# A nanobody against a helix and loop of a cytoplasmic protein

A surface that mixes opposite charges, aliphatic side chains and exposed peptide backbone poses a chemical problem: a binder has to cover the nonpolar atoms while replacing the water it displaces from the polar ones. The target here, identified only as a cytoplasmic protein, presents such a site along a helix and the adjoining loop.

Target sequence: MTRKIAVFAFNGEEMCFIHALMNTLDLKEKGYDVKLIIEGSATRLVKEAEDVKRPFTNLYTKAKDAGLIDCVCMACAAKMESLESAKQQLLPLCDEMFGHPSMSRYMDEGYEIVVF

Starting nanobody: QVQLQESGGGLVQAGGSLRLSCAASGTDSIIVSGGWYRQAPGKERELVASIDDDDTTSYADSVKGRFTISRDNAKNTVYLQMNSLKPEDTAVYYCAVVLRPRGGGRIQKPYWGQGTQVTVSS

Co-folded model of the target and the binder:
Amino acid sequence: MTRKIAVFAFNGEEMCFIHALMNTLDLKEKGYDVKLIIEGSATRLVKEAEDVKRPFTNLYTKAKDAGLIDCVCMACAAKMESLESAKQQLLPLCDEMFGHPSMSRYMDEGYEIVVF
Amino acid sequence: QVQLQESGGGLVQAGGSLRLSCAASGTDSIIVSGGWYRQAPGKERELVASIDDDDTTSYADSVKGRFTISRDNAKNTVYLQMNSLKPEDTAVYYCAVVLRPRGGGRIQKPYWGQGTQVTVSS
């Protein structure tokens, strides 16, 4: 049976985000059903990904183009001033739990949760 | 079940115009954002233009002043007017719309078109 992993990128430190992206891409390559959820201060990096020279941007673009970004937290993105960028990138947005993605929905769908 | 109807692509001479459209049907939803990416052979995918639910627009630098994005909420449709086309605009154009279901969940998920070829000959 295919293993199902939901990777929550919460921490806005660039090194943490890079590892969330690398693990998301690695899991996908190895045949996992993987979804990336961007929330917390990591949502700032959605807007910062517009700068193609940043170290994380290549990995971000690969994850985005592969359809792996399942949700950007709407409330967090608004607070971190990335909401307009997320909309303009045509990214999925979640506000189901007081403006945030619900971890329990992924658990109910059979996803194991990993947080960075 | 959401379906996207894309139209407006094709072959045009440099300096010409095309109008792409992307209509969402099969749902009672509203558009949160909509737009186009394009991908030319051997190139990375590029966000061309987008428009959100406040009618704020964004354009790639390479198309500013030549392309205009708009939407018609009554028809759940976004349009890309492409003027002064150049051979460099040749690509497959993929529309996408992010929809909020009126009768259901709070997840605003993108729906992608199948892609429309635009070819600009010199």

All structures and outcomes are computed, with each effect inferred by comparing modelled interfaces. Each mutant is judged against the parent, the best design up to that point. Mutations always belong to the nanobody, and both chains are numbered sequentially, without an antibody scheme.

## The helix edge and the CDR3 strand

D52T, in CDR2, is predicted to improve binding. The aspartate rests against target K87 but sits near the like charge of target E84. Threonine hydrogen-bonds to that glutamate and touches target K87 and Q88, so it plausibly replaces repulsion with attraction. This mutant becomes the parent.

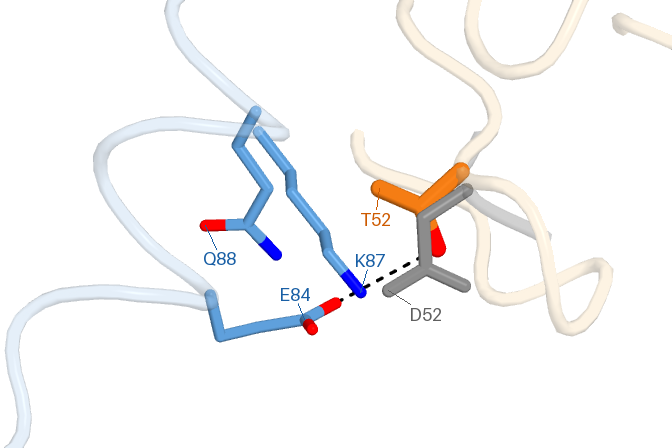
D52T is shown with target E84, K87 and Q88, with the old side chain gray, the new one orange and the target blue. The close-ups each come from a single predicted structure, whose polar contacts are dashed; the text follows the consensus of the predictions, so the two can differ.

R106S, in CDR3, leaves predicted binding essentially unchanged and is not adopted. Serine gives up a salt bridge to target D95 but keeps the main-chain hydrogen bond to it and the contact with target E96, suggesting that the charge is dispensable.

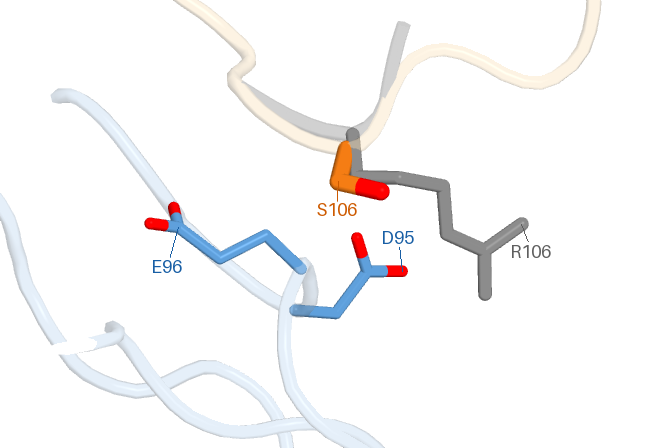
R106S is shown beside target D95 and E96.

K109R, further along CDR3, is also neutral in the prediction, and the parent stays. Lysine only grazes target P92, whereas arginine pairs with target D70 while approaching the positive target R105. Attraction and repulsion may cancel.

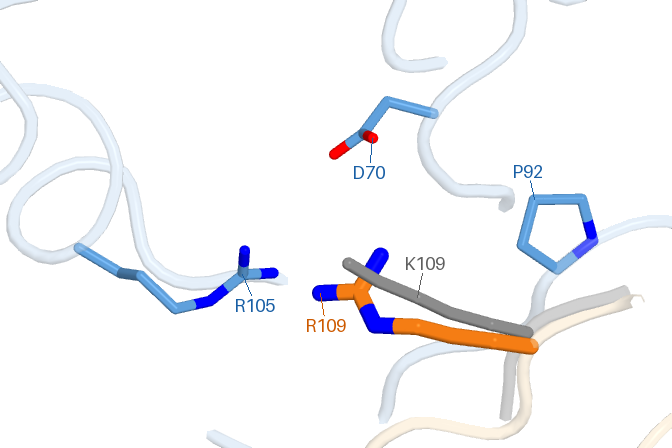
K109R appears with target D70, P92 and R105.

D53W+Q108H, spanning CDR2 and CDR3, is predicted to weaken binding severely. In the parent, D53 forms a salt bridge with target K87, and Q108 pairs its backbone with target L93. The mutant cannot be placed reliably, so the damage cannot be traced to either mutation.

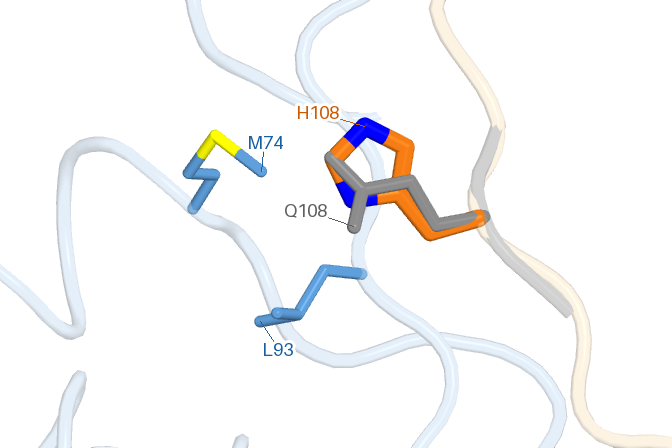
Q108H is drawn with target M74 and L93.

T56I+R106S is predicted to strengthen binding, and both mutations are carried forward. In CDR2, isoleucine lies against target E84, which threonine hardly reaches, while serine again preserves the backbone bond to target D95. Because R106S alone is neutral in the same parent, the gain probably comes from isoleucine, perhaps by covering the glutamate's methylene groups.

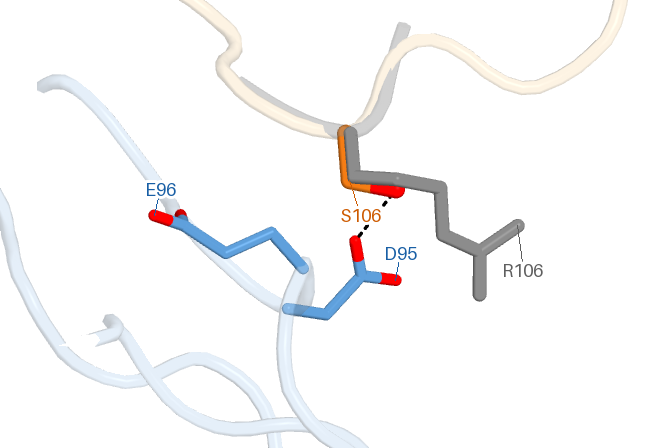
The R106S mutation of this pair is shown with target D95 and E96.

## The CDR3 prolines

P101R makes no appreciable difference to predicted binding and is set aside. Neither residue holds a steady contact with the target from this part of CDR3.

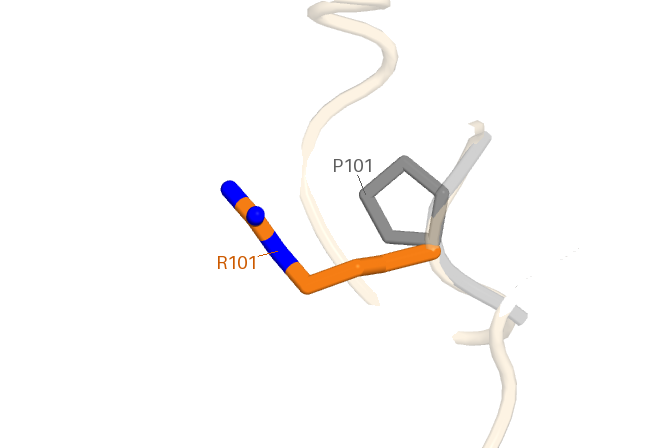
P101R is shown with no target residue near enough to draw.

With P110Q, modelled binding again holds level, so proline stays. Its ring rests on target P92, while glutamine instead hydrogen-bonds to the backbone of target L90, apparently an even exchange.

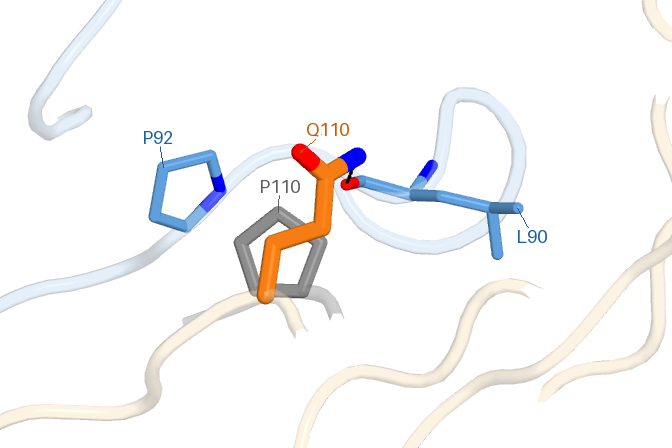
P110Q appears beside target L90 and P92.

I56S+K109H+P110F has no net predicted effect and is not retained. Serine hydrogen-bonds to target E84 in place of isoleucine's packing, histidine remains as peripheral as lysine, and phenylalanine covers target L90 as well as P92. Packing gained elsewhere may offset losses that include the backbone bond between binder S106 and target D95.

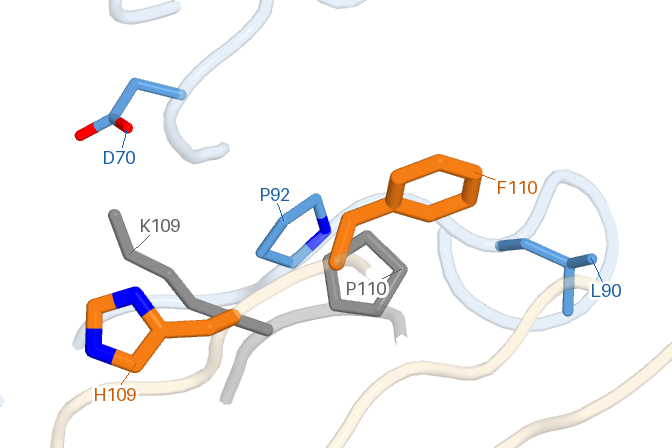
P110F and K109H are drawn with target D70, L90 and P92.

## Around target E84 and K87

T52N is predicted to impair binding greatly. The parent's threonine bonds to target E84 and fits against target K87 and Q88, but the mutant has no dependable bound structure. Since asparagine is also neutral and polar, threonine's compact, branched shape may matter alongside its lack of charge.

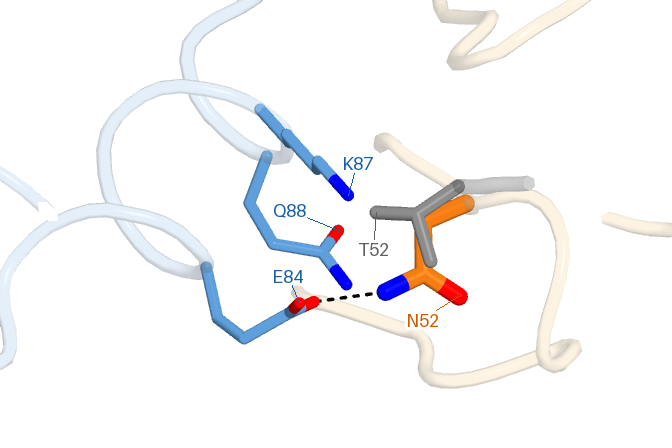
T52N is shown with target E84, K87 and Q88.

For T52D+I56H, the prediction is weaker binding. Histidine keeps contact with target E84 and adds a hydrogen bond, but aspartate again brings a negative charge beside that glutamate. The earlier D52T result makes this reversal the likelier cause.

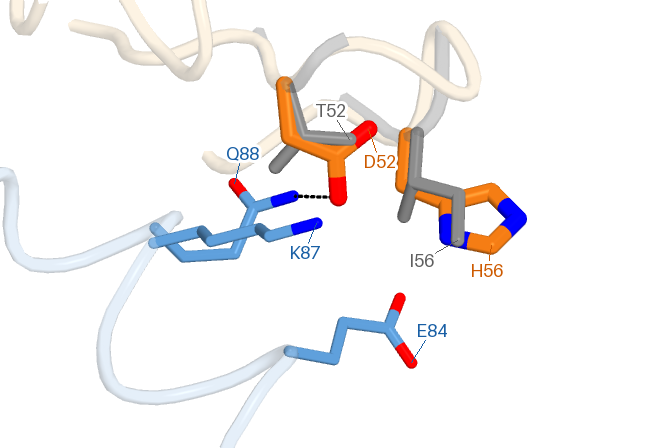
T52D and I56H appear with target E84, K87 and Q88.

S33A+D53Y+V98R, which alters all three CDRs, is expected to weaken binding sharply. It removes the hydroxyl and the carboxylate that engage the backbone and side chain of target K87, and puts a charge where valine meets target L90. Any of these could be costly, but the modelled complex is too uncertain to separate them.

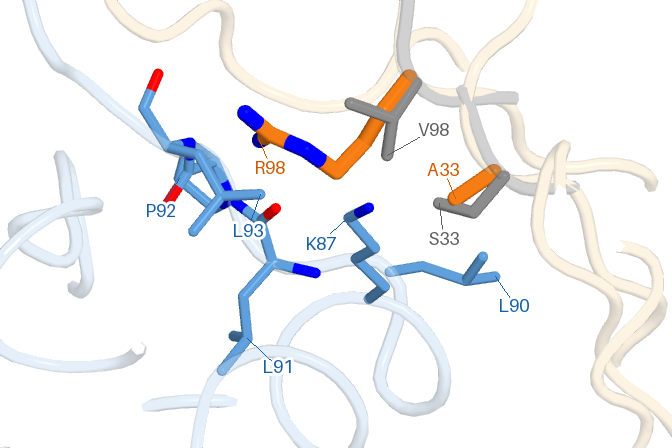
V98R and S33A are overlaid on the parent's pose with target K87, L90, L91, P92 and L93.

S33N, in CDR1, is predicted to improve binding and joins the parent. Asparagine still lies against target K87 but loses serine's hydrogen bond to its backbone. Meanwhile, binder D54 gains a salt bridge to the same lysine, so the benefit may be indirect.

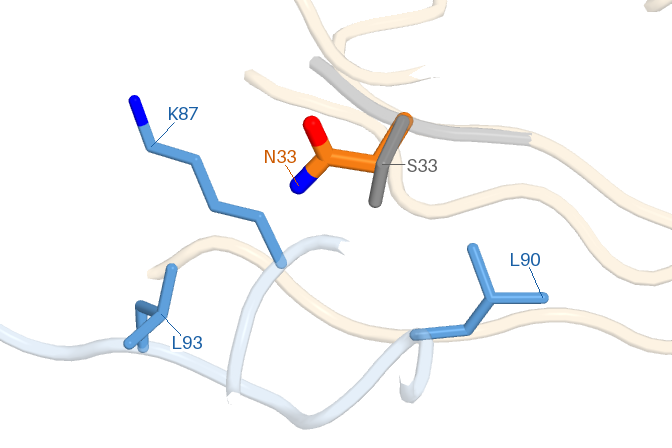
S33N is drawn with target K87, L90 and L93.

## From target Q88 into the loop

R100A+P110Q, both in CDR3, is predicted to strengthen binding and becomes the parent. Position 100 has no stable contact before or after, while glutamine bonds to the backbone of target L90 and still touches target P92. Binder S50 and A96 gain contact with target L90, although the D54 salt bridge and T52 hydrogen bond disappear. P110Q alone is neutral in an earlier parent, so the gain may depend on R100A or on the altered background.

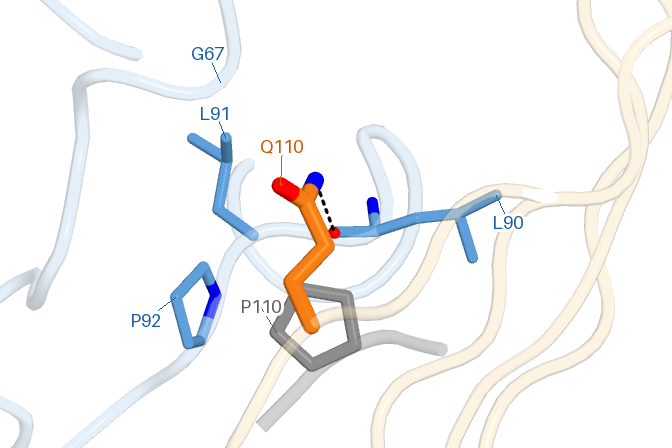
P110Q is shown with target G67, L90, L91 and P92.

The CDR2 pair D54E+S58N leaves predicted binding about where it is and is dropped. Aspartate only brushes target K87, the longer glutamate approaches the like charge of target E84, and asparagine meets target Q88 much as serine does. Neither adds an evident attraction.

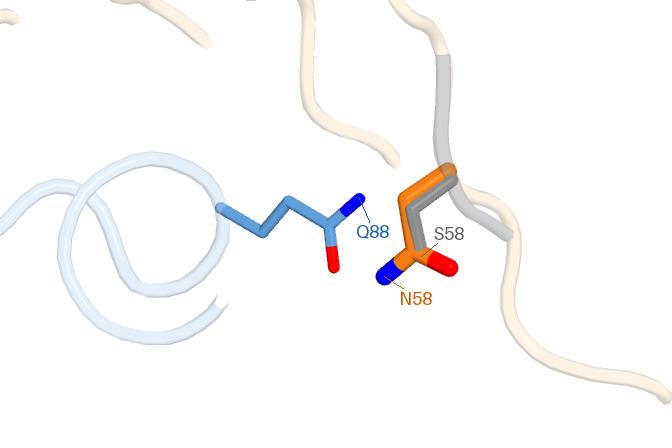
S58N appears beside target Q88.

L99M+G105P+Q110L, all in CDR3, improves predicted binding and is carried forward. Unlike glycine, proline rests against target D95 and E96, and its ring may also stiffen the loop. Position 99 still lacks a steady contact, and leucine at 110 forfeits the bond to target L90. Proline offers the most visible explanation, but no mutant isolates it.

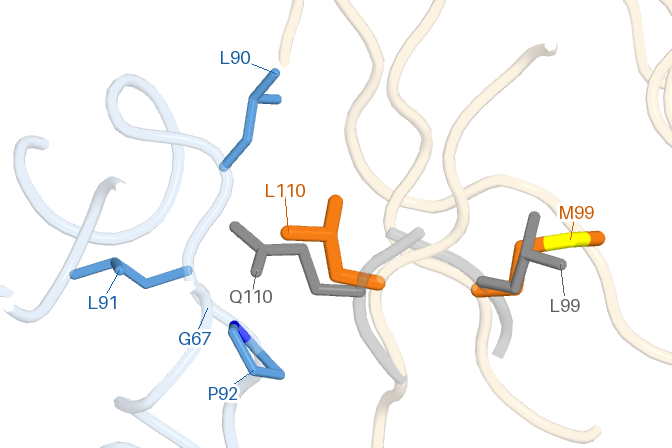
Q110L and L99M are drawn with target G67, L90, L91 and P92.

## The flanks and centre of the interface

I107K, in CDR3, is predicted neither to strengthen nor to weaken binding, and isoleucine remains. Lysine keeps the contacts with target E96 and R105, reaches target C94, and adds a salt bridge and a hydrogen bond to target D70. The cost of desolvating a charge near the target's arginine may absorb the gain.

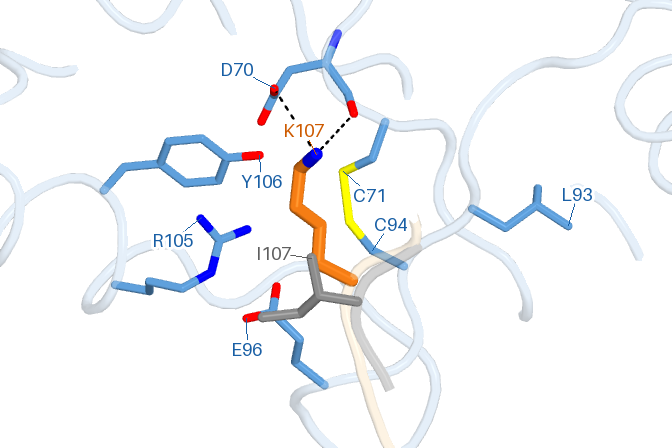
I107K is shown with target D70, C71, L93, C94, E96, R105 and Y106.

N33R+I56L+I107V is predicted to impair binding. Arginine extends past target K87 to target L93 and the L91 backbone, leucine is as marginal as the isoleucine it replaces, and valine adds contact with target C94. Binder K109 comes near the like charge of target K35 and binder S50 loses packing against target Q88, but the contacts do not clearly explain the decline.

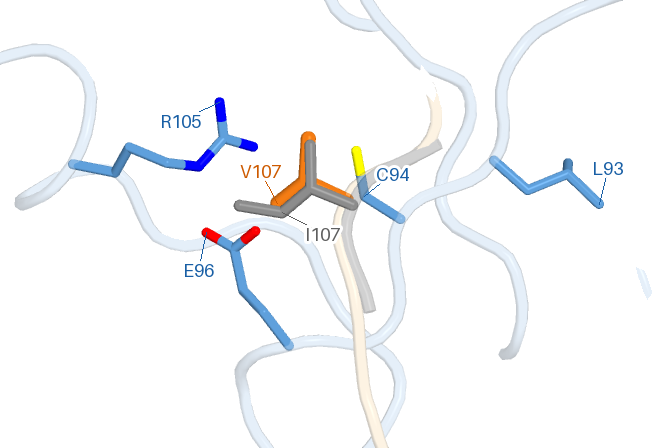
I107V appears with target L93, C94, E96 and R105.

D53Y+S58Y, in CDR2, weakens modelled binding. Tyrosine at 53 loses the salt bridge to target K87 and finds no lasting replacement, while tyrosine at 58 maintains contact with target Q88. The missing charge pair is the likelier cause, although neither mutation is tested alone.

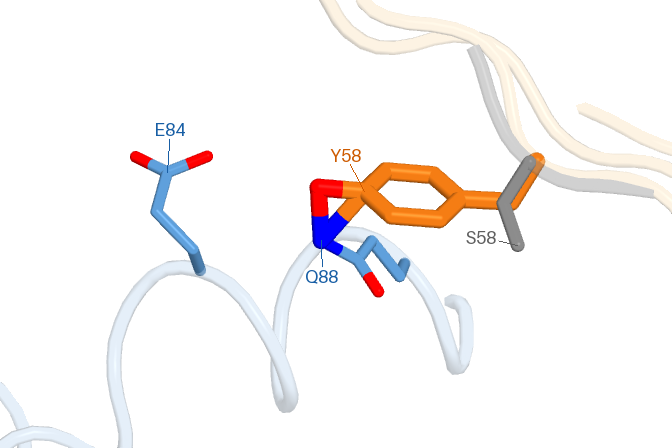
S58Y is drawn with target E84 and Q88.

G35R+P105H is predicted to impair binding drastically. In CDR1, a glycine that scarcely reaches target L90 becomes an arginine lying against target Q89 and L90. It bonds to the backbone of target Q88, while binder S50 loses its own hold on that residue. In CDR3, histidine abandons proline's contacts with target D95 and E96. Both central crowding and lost loop packing may contribute.

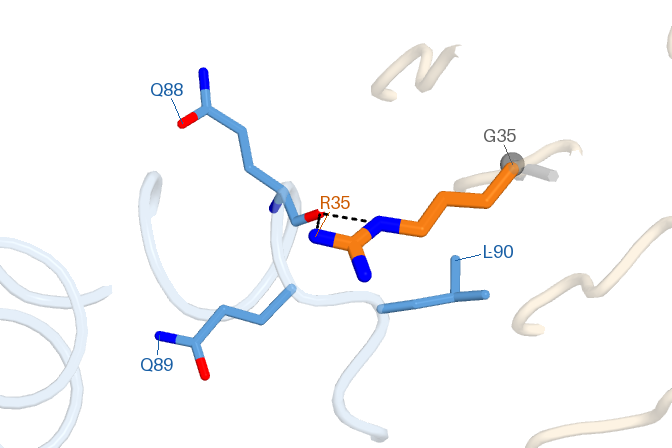
G35R is shown with target Q88, Q89 and L90.

## The interface as a whole

The best design is S33N+D52T+T56I+L99M+R100A+G105P+R106S+P110L. Its interface is modelled with confidence, and it is predicted to bind far better than the starting nanobody.

Final sequence: QVQLQESGGGLVQAGGSLRLSCAASGTDSIIVNGGWYRQAPGKERELVASITDDDITSYADSVKGRFTISRDNAKNTVYLQMNSLKPEDTAVYYCAVVMAPRGGPSIQKLYWGQGTQVTVSS

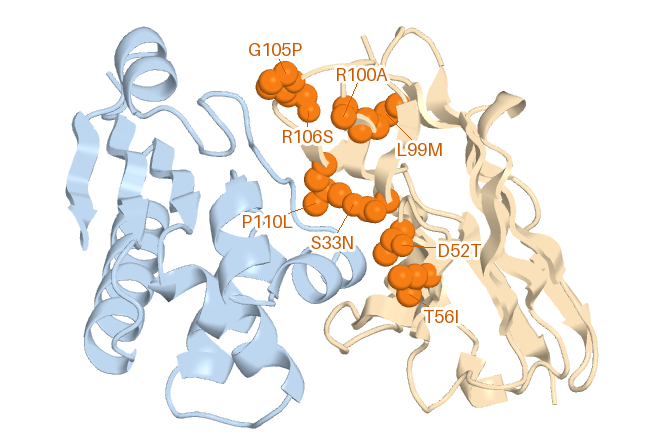
The final complex is shown with the target pale blue, the nanobody pale orange and the mutated side chains as orange spheres.

Along the helix, the predictions favor threonine at binder position 52, near target E84, K87 and Q88, and aspartate at 53 to pair with target K87. Asparagine at 33 and isoleucine at 56 support this patch. At the centre, binder S50 bonds to the backbone of target Q88 and binder V98 gives target L90 a nonpolar partner, though neither is varied alone.

Along the loop, the favored design pairs the backbones of binder S106 and Q108 with target D95 and L93, with proline at 105 and isoleucine at 107 packed alongside. Extra salt bridges from binder positions 106, 107 or 109 bring no predicted advantage, and position 110 tolerates varied side chains. The predictions argue against aspartate or asparagine at 52 and, from combined mutations only, against aromatic residues at 53 and arginine at 33, 35 or 98.